User: The target is the BRCT domain of Helicobacter pylori DNA ligase: KSSSVFNNKTIVLTGTLSKPRQEYAQMLENLGAKISSSVSAKTDFLIAGENPGSKLALAQKHGVSVLNEEELLKRLKELD

The starting antibody Fv, numbered sequentially along each chain, is: VH: EVTLKESGPALVKPTQTLTLTCTFSGFSLSTPGMEVGWIRQPPGKALEWLANIFYDDRKNYNPSLKNRLTISKDTSKNQVVLTMTNMDPVDTATYYCARQRNDSSDVWGQGTMVTVSS VL: DIQMTQSPSSLSASVGDRVTITCLASEDIKGFLAWYQQKPGKAPKLLIYAADDLASGVPSRFSGSGSGTDYTLTISSLQPEDFATYYCQQRGVSSITFGGGTKVEIK

Here is the predicted structure of the unmutated complex.
Amino acid sequence: KSSSVFNNKTIVLTGTLSKPRQEYAQMLENLGAKISSSVSAKTDFLIAGENPGSKLALAQKHGVSVLNEEELLKRLKELD
Amino acid sequence: EVTLKESGPALVKPTQTLTLTCTFSGFSLSTPGMEVGWIRQPPGKALEWLANIFYDDRKNYNPSLKNRLTISKDTSKNQVVLTMTNMDPVDTATYYCARQRNDSSDVWGQGTMVTVSS
Amino acid sequence: DIQMTQSPSSLSASVGDRVTITCLASEDIKGFLAWYQQKPGKAPKLLIYAADDLASGVPSRFSGSGSGTDYTLTISSLQPEDFATYYCQQRGVSSITFGGGTKVEIK
């Protein structure tokens, strides 16, 4: 498996994104990530689009790394 | 305030082509992440998604109807147009357009009833 | 194509009751699920997006939960204005599917 930063990572997506969440989910799963619907202490990244809901606060409470869409796209582009 | 309004004929004969226009205000379909979709509801029945169009002109169609559907937009007029060919009485429904974001339809038009009969 | 099975198709309840509506997806939809309320003669209204995020202006008695294939809408204390039909909706890459609806009626 590729040595991507997302391999074996648990990721939650929230907020308004420029692509459907399923599209991002498929991209990340292809890189070895697991997509979850809820944030927990086991979550490695929250991908937060615009106007994120309660998931952002929960990620901050658990110390989960937060990426916005621009940061996600940069990391995805680097793996090409 | 975000609004959407559907316009088009209330009565269509079988085999004719239906053209519906969604005119919206309060947002731009050129904004990343914005979509406009069409959903219909036959009287007394469940909602059925028809098509959507993205800010970047990508389009998706309900697979069971895609040979009959065409969606387009005119961003400068704040309009989205749906065309549905070969109308049949089973297509009688209220047709809604809606703004879509966050993978959901967050603002809906009031709907327009289209009856298909001879 | 993803099938959405919503249950029950109808229920009767009294003001103040806790109401639970279930939506089952034919495959893992990863929380990409919305709930809508529709009153007769009106357009649907978004209640919940992303499985558990409350839409703007929606009362806190509404909540969503679930993961994978199993999702639930809960109304913690039913109010007179909550008698309506409720729909779930999933969003895939290229398609959207609604559940069959749940009619909540006054007992």

Model: Every structure here is predicted, and every binding outcome is computed from those structures rather than measured.

User: Which way does predicted affinity move with heavy-chain R58->N and D103->G plus light-chain F32->V and G92->A?

Model: Heavy-chain R58 and D103 form salt bridges with target E23 and R21, respectively. Light-chain F32 rests against target L13, R21, Q22 and A25, while G92 grazes Q22. Predicted affinity moves sharply downward, and no reliable pose emerges. Removing the charge pairs and an aromatic ring together probably strips away too much.

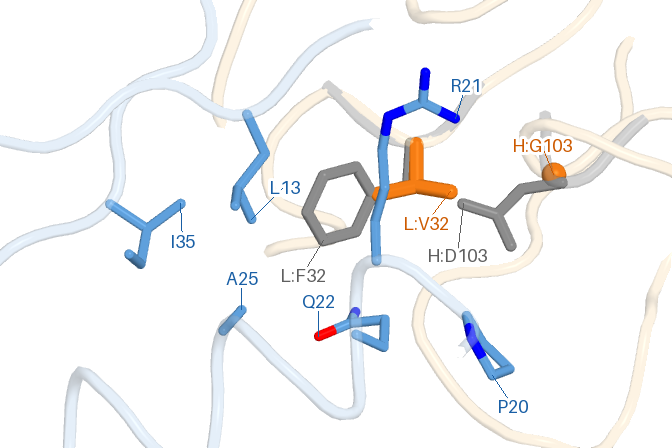
Light-chain F32->V and heavy-chain D103->G are overlaid on the baseline pose, with old side chains gray, new ones orange and target residues, including R21 and Q22, blue. Each close-up shows one of several predicted models, with close polar atoms joined by dashes; the text follows the consensus of the predictions, so the two can differ.

User: How does light-chain D28->L rate as a modification?

Model: This CDR-L1 aspartate has no lasting target contact. The swap is most likely harmful, by prediction. Leucine finds no partner either, and although heavy-chain Y55 gains a hydrogen bond to the target S18 backbone, the contacts don't explain the decline.

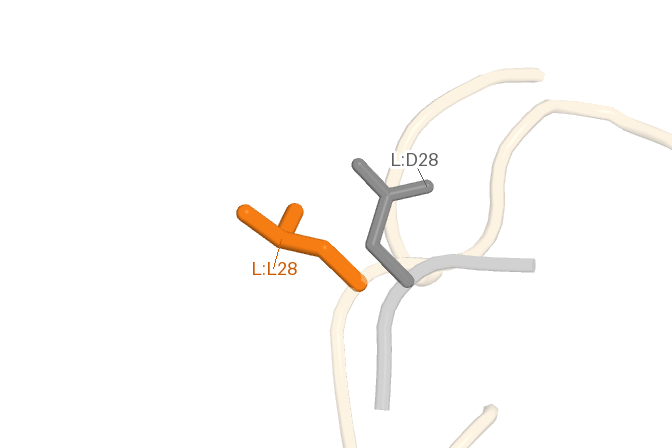
Light-chain D28->L is shown with no target residue close enough to draw.

User: What do heavy-chain Y55->W, N102->G, D103->E and S105->L do to the modelled strength of the complex?

Model: Y55 brushes target S18, N102 hydrogen-bonds to target T16 and R21, D103 holds target P20 and R21, and S105 has no steady partner. Nothing notable happens to predicted strength, so the baseline stays. Heavy-chain W55 bonds to the target S18 backbone and R101 settles against target T16, but G102 disengages and E103 keeps only the salt bridge. Gains and losses may cancel.

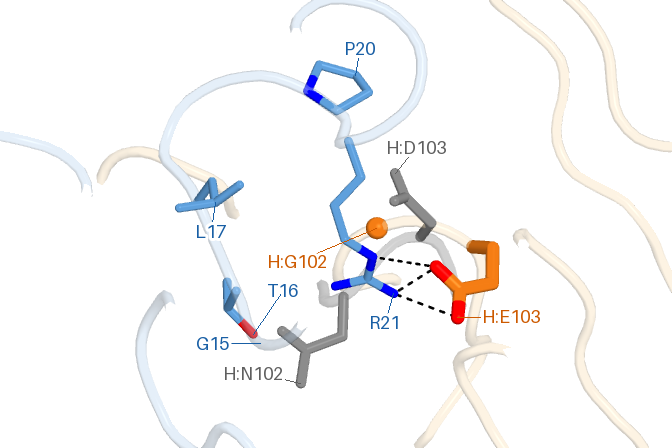
Heavy-chain D103->E and N102->G appear beside target T16, P20 and R21.

User: Do heavy-chain Y55->W and light-chain K30->N reduce the computed affinity?

Model: The tyrosine only skims target S18, while the lysine lies against target I35 and salt-bridges E29. No, predicted affinity seems to increase, and this variant becomes the baseline. The tryptophan presses against S18 and hydrogen-bonds to its backbone. The asparagine keeps the I35 contact and hydrogen-bonds to target Q22 and E29. Either the larger ring or the new polar bonds could be responsible.

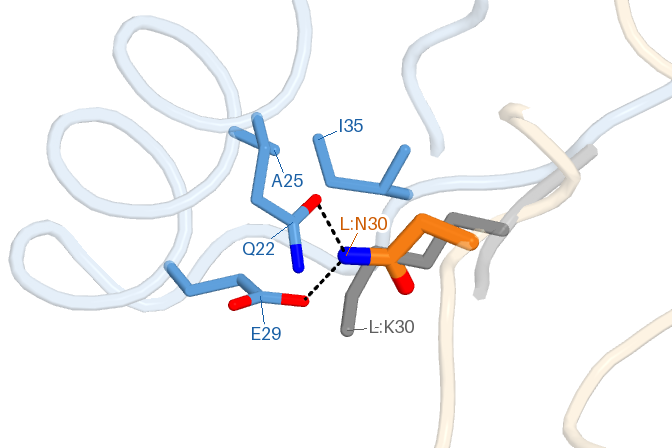
Light-chain K30->N is shown with target Q22, A25, E29 and I35.

User: Which direction does predicted affinity take with heavy-chain D103->E alone?

Model: This CDR-H3 aspartate engages target R21 through packing, a salt bridge and a hydrogen bond to its backbone. Modelled affinity goes downward. Glutamate keeps those interactions and adds contact with target P20, while light-chain V93 loses target E23. The contacts give no clear cause, though the longer side chain may nudge neighboring loops.

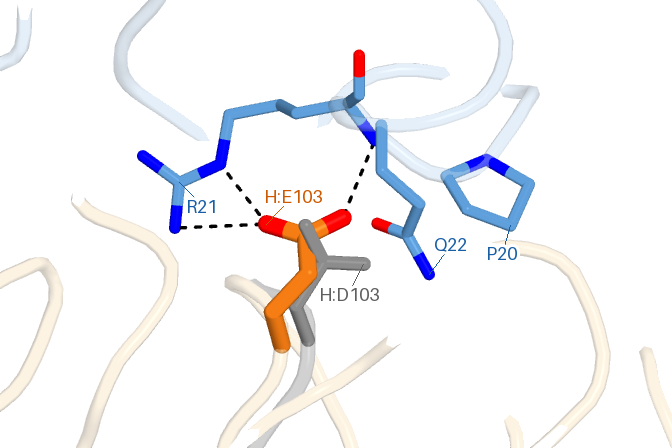
Heavy-chain D103->E sits by target P20, R21 and Q22.

User: Rate heavy-chain G33->E and N102->E with light-chain N30->S and D52->N.

Model: Heavy-chain G33 sits lightly against target T16, L17 and S18, and N102 bonds to target T16 and R21. Light-chain N30 bonds to target Q22 and E29, and D52 pairs with target K55. The set is predicted to be very harmful, leaving no trustworthy pose. Crowding at the glycine site and losing the charge facing K55 are both plausible causes.

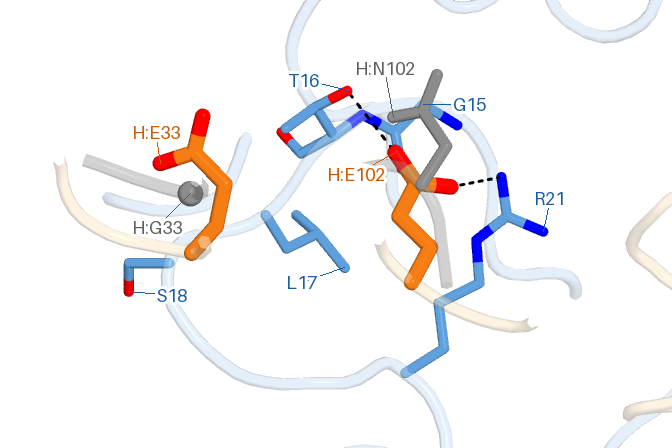
Heavy-chain N102->E and G33->E are drawn with target T16, L17, S18 and R21.

User: What do light-chain G31->H and D53->H do to the complex?

Model: G31 just reaches target S37, and D53 in CDR-L2 salt-bridges target K55. The swaps greatly weaken the modelled complex, whose arrangement becomes uncertain. Histidine cannot supply the negative charge that suits K55, and its ring may not fit where glycine sits.

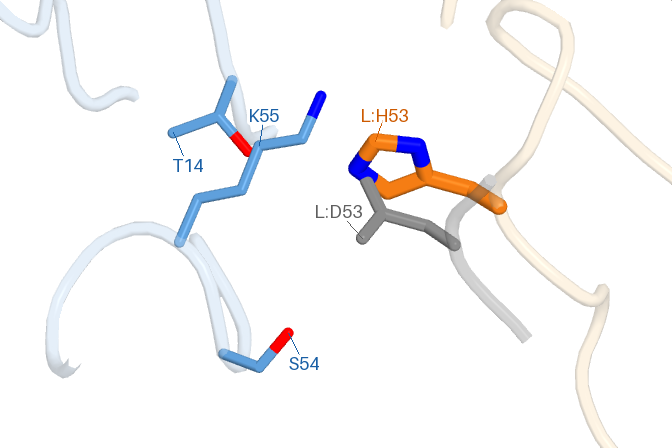
Light-chain D53->H appears with target T14, S54 and K55.

User: Does heavy-chain R101->N with light-chain N30->D, F32->E and G92->Y reduce the expected affinity?

Model: Heavy-chain R101 grazes target T16. Light-chain N30 bonds to target Q22 and E29, F32 covers target R21, Q22 and A25, and G92 brushes target P20 and Q22. Yes, predicted affinity seems to fall steeply, with no dependable pose. Target E29 may repel the new acids, and glutamate is a poor substitute for an aromatic face.

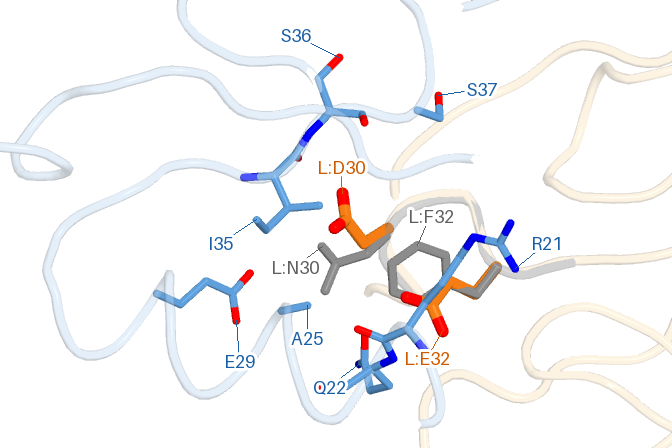
Light-chain F32->E and N30->D are overlaid on the baseline pose near target Q22, A25 and E29.

User: Where does predicted affinity go with heavy-chain P32->Y and D103->F plus light-chain N30->T and D53->W?

Model: Heavy-chain P32 skims target S18, and D103 pairs with target R21. Light-chain N30 bonds to target Q22 and E29, and D53 pairs with target K55. Computed affinity goes far downward, and the binder cannot be placed reliably. Bulky rings replace the acids facing R21 and K55, probably sacrificing both charge matching and fit.

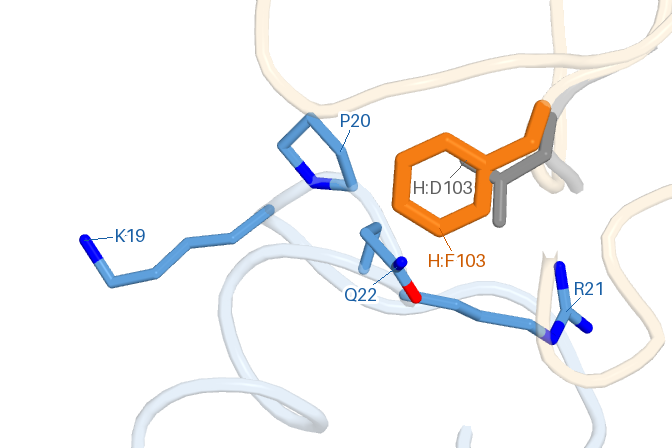
Heavy-chain D103->F is superimposed on the baseline pose beside target P20 and R21.

User: Rate heavy-chain R58->S and N102->Q with light-chain F32->Y and D52->E.

Model: Heavy-chain R58 pairs with target E23, and N102 bonds to target T16 and R21. Light-chain F32 lies on the target helix around Q22, and D52 pairs with target K55. Very harmful, most likely, as the prediction yields no convincing pose. Serine cannot replace the salt bridge, and the other swaps, though conservative, all add bulk where space may be tight.

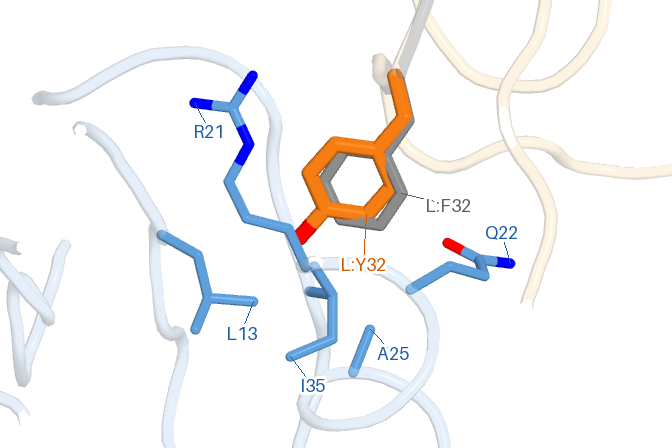
Light-chain F32->Y is shown among target L13, R21, Q22 and A25.

User: How do heavy-chain G33->L, F54->M and N102->H with light-chain D28->S affect the complex's computed strength?

Model: Heavy-chain G33 and N102 face the target loop around T16, and F54 rests on target P20. Light-chain D28 grazes target Q22. Predicted strength drops greatly, and the new contacts cannot be trusted. Leucine and histidine may crowd the T16 loop, though neither swap is isolated.

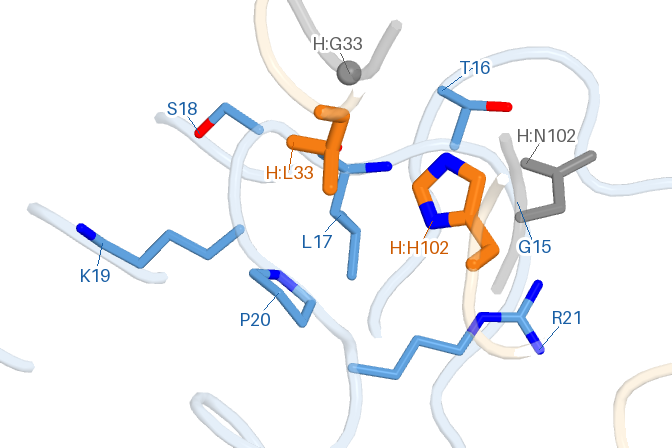
Heavy-chain N102->H and G33->L appear along target residues G15 through R21.

User: Do heavy-chain R58->Y and N102->Y with light-chain N30->T and R91->K reduce the predicted affinity?

Model: Heavy-chain R58 salt-bridges target E23, and N102 bonds to target T16 and R21. Light-chain N30 bonds to target Q22 and E29, and R91 leans on target P20. Yes, expected affinity decreases sharply, without a settled pose. The missing charge opposite E23 and a large ring beside T16 are reasonable suspects.

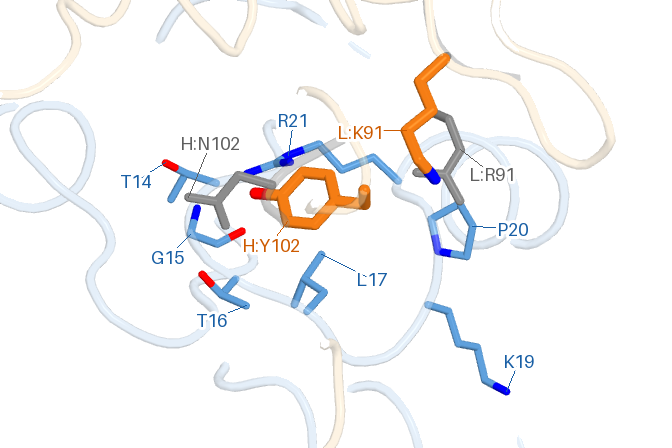
Heavy-chain N102->Y and light-chain R91->K are overlaid on the baseline pose near target T16, P20 and R21.

User: Which way does modelled affinity move with heavy-chain G33->N alone?

Model: This CDR-H1 glycine makes only glancing contact with target T16, L17 and S18. Predicted affinity moves far downward, and no credible pose remains. The site probably lacks room for a larger residue or needs glycine's backbone flexibility, which also fits the variants carrying glutamate or leucine here.

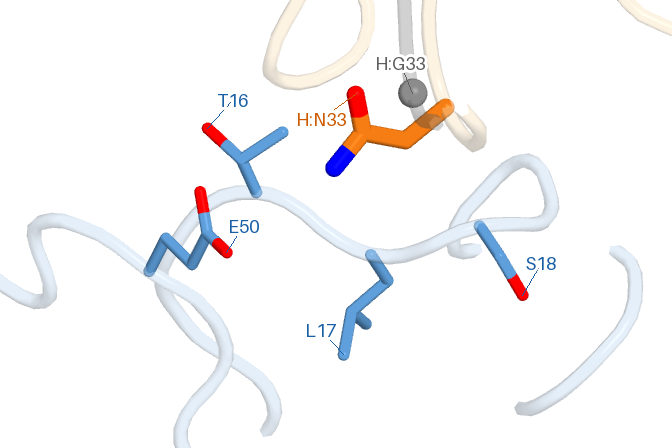
Heavy-chain G33->N is drawn with target T16, L17, S18 and E50.

User: Rate heavy-chain D103->L by itself.

Model: The aspartate grips both the side chain and backbone of target R21. The swap is predicted to be severely harmful, leaving the pose unresolved. Leucine is similarly branched but can form neither the salt bridge nor the hydrogen bond, suggesting that this position depends on polar chemistry.

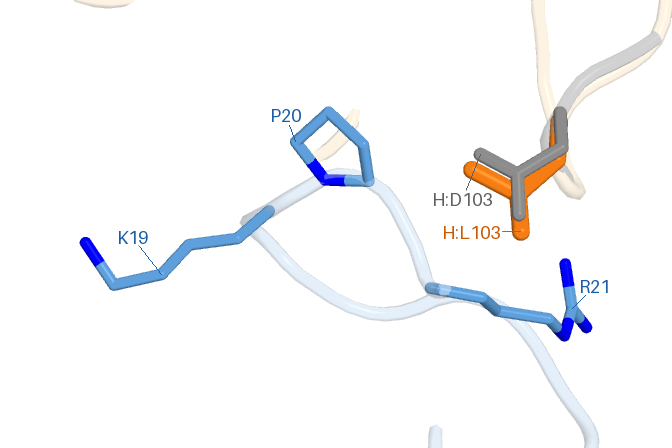
Heavy-chain D103->L is placed on the baseline pose beside target K19, P20 and R21.

User: What do heavy-chain N102->Q and light-chain N30->K do to computed binding strength?

Model: N102 hydrogen-bonds to target T16 and R21, and N30 to target Q22 and E29. The pair weakens predicted binding. Glutamine lies against target G15 and T16, keeps the R21 bond and reaches the target N51 backbone, but loses the hydrogen bonds to T16. Lysine restores the E29 salt bridge. Glutamine's extra length may be the problem, although the swaps aren't separated.

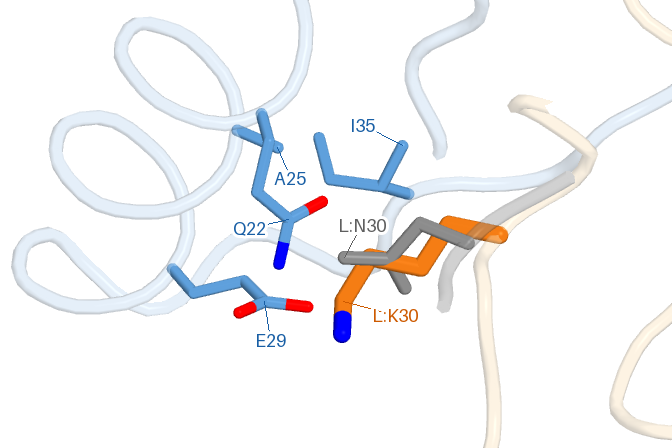
Light-chain N30->K appears beside target Q22, A25, E29 and I35.

User: Does light-chain V93->Y reduce the predicted affinity?

Model: This CDR-L3 valine nestles against target Q22 and E23. Yes, modelled affinity seems to decrease. Tyrosine keeps Q22 and adds packing and a hydrogen bond with target Q26, but leaves E23. Its bulk may suit this helix poorly despite the added bond.

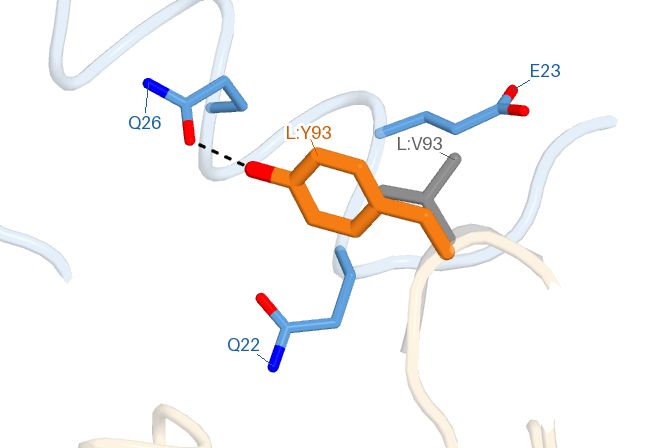
Light-chain V93->Y is shown with target Q22, E23 and Q26.

User: Which direction does expected affinity move with heavy-chain F54->L and Q100->I plus light-chain N30->K and V93->S?

Model: Heavy-chain F54 rests on target P20, while Q100 has no steady partner. Light-chain N30 bonds to target Q22 and E29, and V93 touches target Q22 and E23. Predicted affinity moves upward, making this variant the baseline.

Leucine still covers P20, isoleucine stays off the target, and serine only brushes Q22. Lysine salt-bridges E29 and lies along target A25 and I35. Heavy-chain P32 and R101 and light-chain F32 gain packing with target S18, T16 and L13, respectively, while heavy-chain N102 loses its bond to target R21. The smaller leucine and serine may let the surfaces settle together, but no single swap can take the credit.

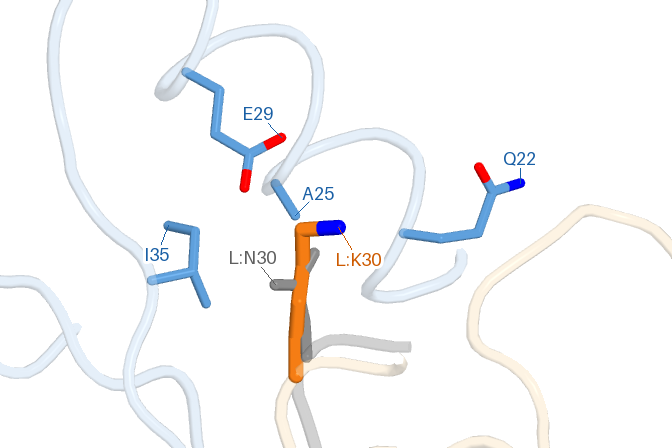
Light-chain N30->K is drawn among target Q22, A25, E29 and I35.

User: Rate heavy-chain N102->G on its own.

Model: The asparagine hydrogen-bonds to the side chain and backbone of target T16. Beneficial, most likely, according to the prediction, so the swap joins the baseline. Glycine gives up those bonds but regains the backbone hydrogen bond to target R21. Light-chain D53 adds bonds to target T14 and the S54 and K55 backbones, while heavy-chain P32 loses its packing with target S18. A smaller, more flexible CDR-H3 residue may improve the overall seating. In the earlier neutral variant containing this swap, companions such as heavy-chain D103->E may mask the benefit.

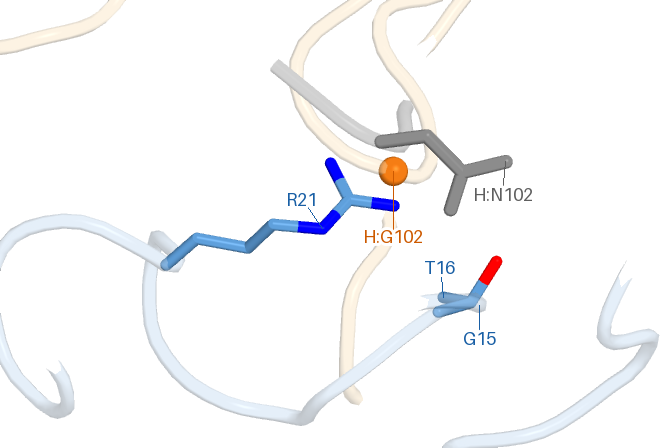
Heavy-chain N102->G appears with target G15, T16 and R21.

User: Which design is best overall, and what does this target want from a binder?

Model: The best is the current baseline: VH: EVTLKESGPALVKPTQTLTLTCTFSGFSLSTPGMEVGWIRQPPGKALEWLANILWDDRKNYNPSLKNRLTISKDTSKNQVVLTMTNMDPVDTATYYCARIRGDSSDVWGQGTMVTVSS VL: DIQMTQSPSSLSASVGDRVTITCLASEDIKGFLAWYQQKPGKAPKLLIYAADDLASGVPSRFSGSGSGTDYTLTISSLQPEDFATYYCQQRGSSSITFGGGTKVEIK

It carries heavy-chain F54->L, Y55->W, Q100->I and N102->G with light-chain V93->S. It is predicted to bind far better than the start, with moderate confidence in the modelled interface.

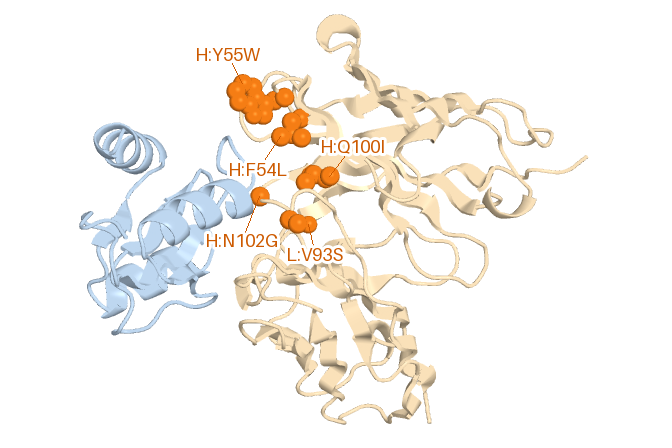
The whole final complex shows the target in pale blue, the binder in pale orange and side chains that differ from the start as orange spheres.

The predictions favor matched charges: heavy-chain D103 against target R21, heavy-chain R58 against target E23, and light-chain D52 and D53 against target K55. The evidence is clearest for D103, where even glutamate alone fares worse; the others change only in combinations. Target E29 accepts either lysine or asparagine at light-chain position 30.

For packing, they favor aromatic light-chain F32 against target L13 and the helix around Q22, with heavy-chain L54 and light-chain R91 on target P20. Heavy-chain W55 hydrogen-bonds to the target S18 backbone, and heavy-chain R101 rests on target T16.

They also favor glycine at heavy-chain positions 33 and 102, beside the target's T16 loop, and a small residue at light-chain position 93. They disfavor bulk at those sites, removing the acids facing R21 and K55, and leucine at light-chain position 28.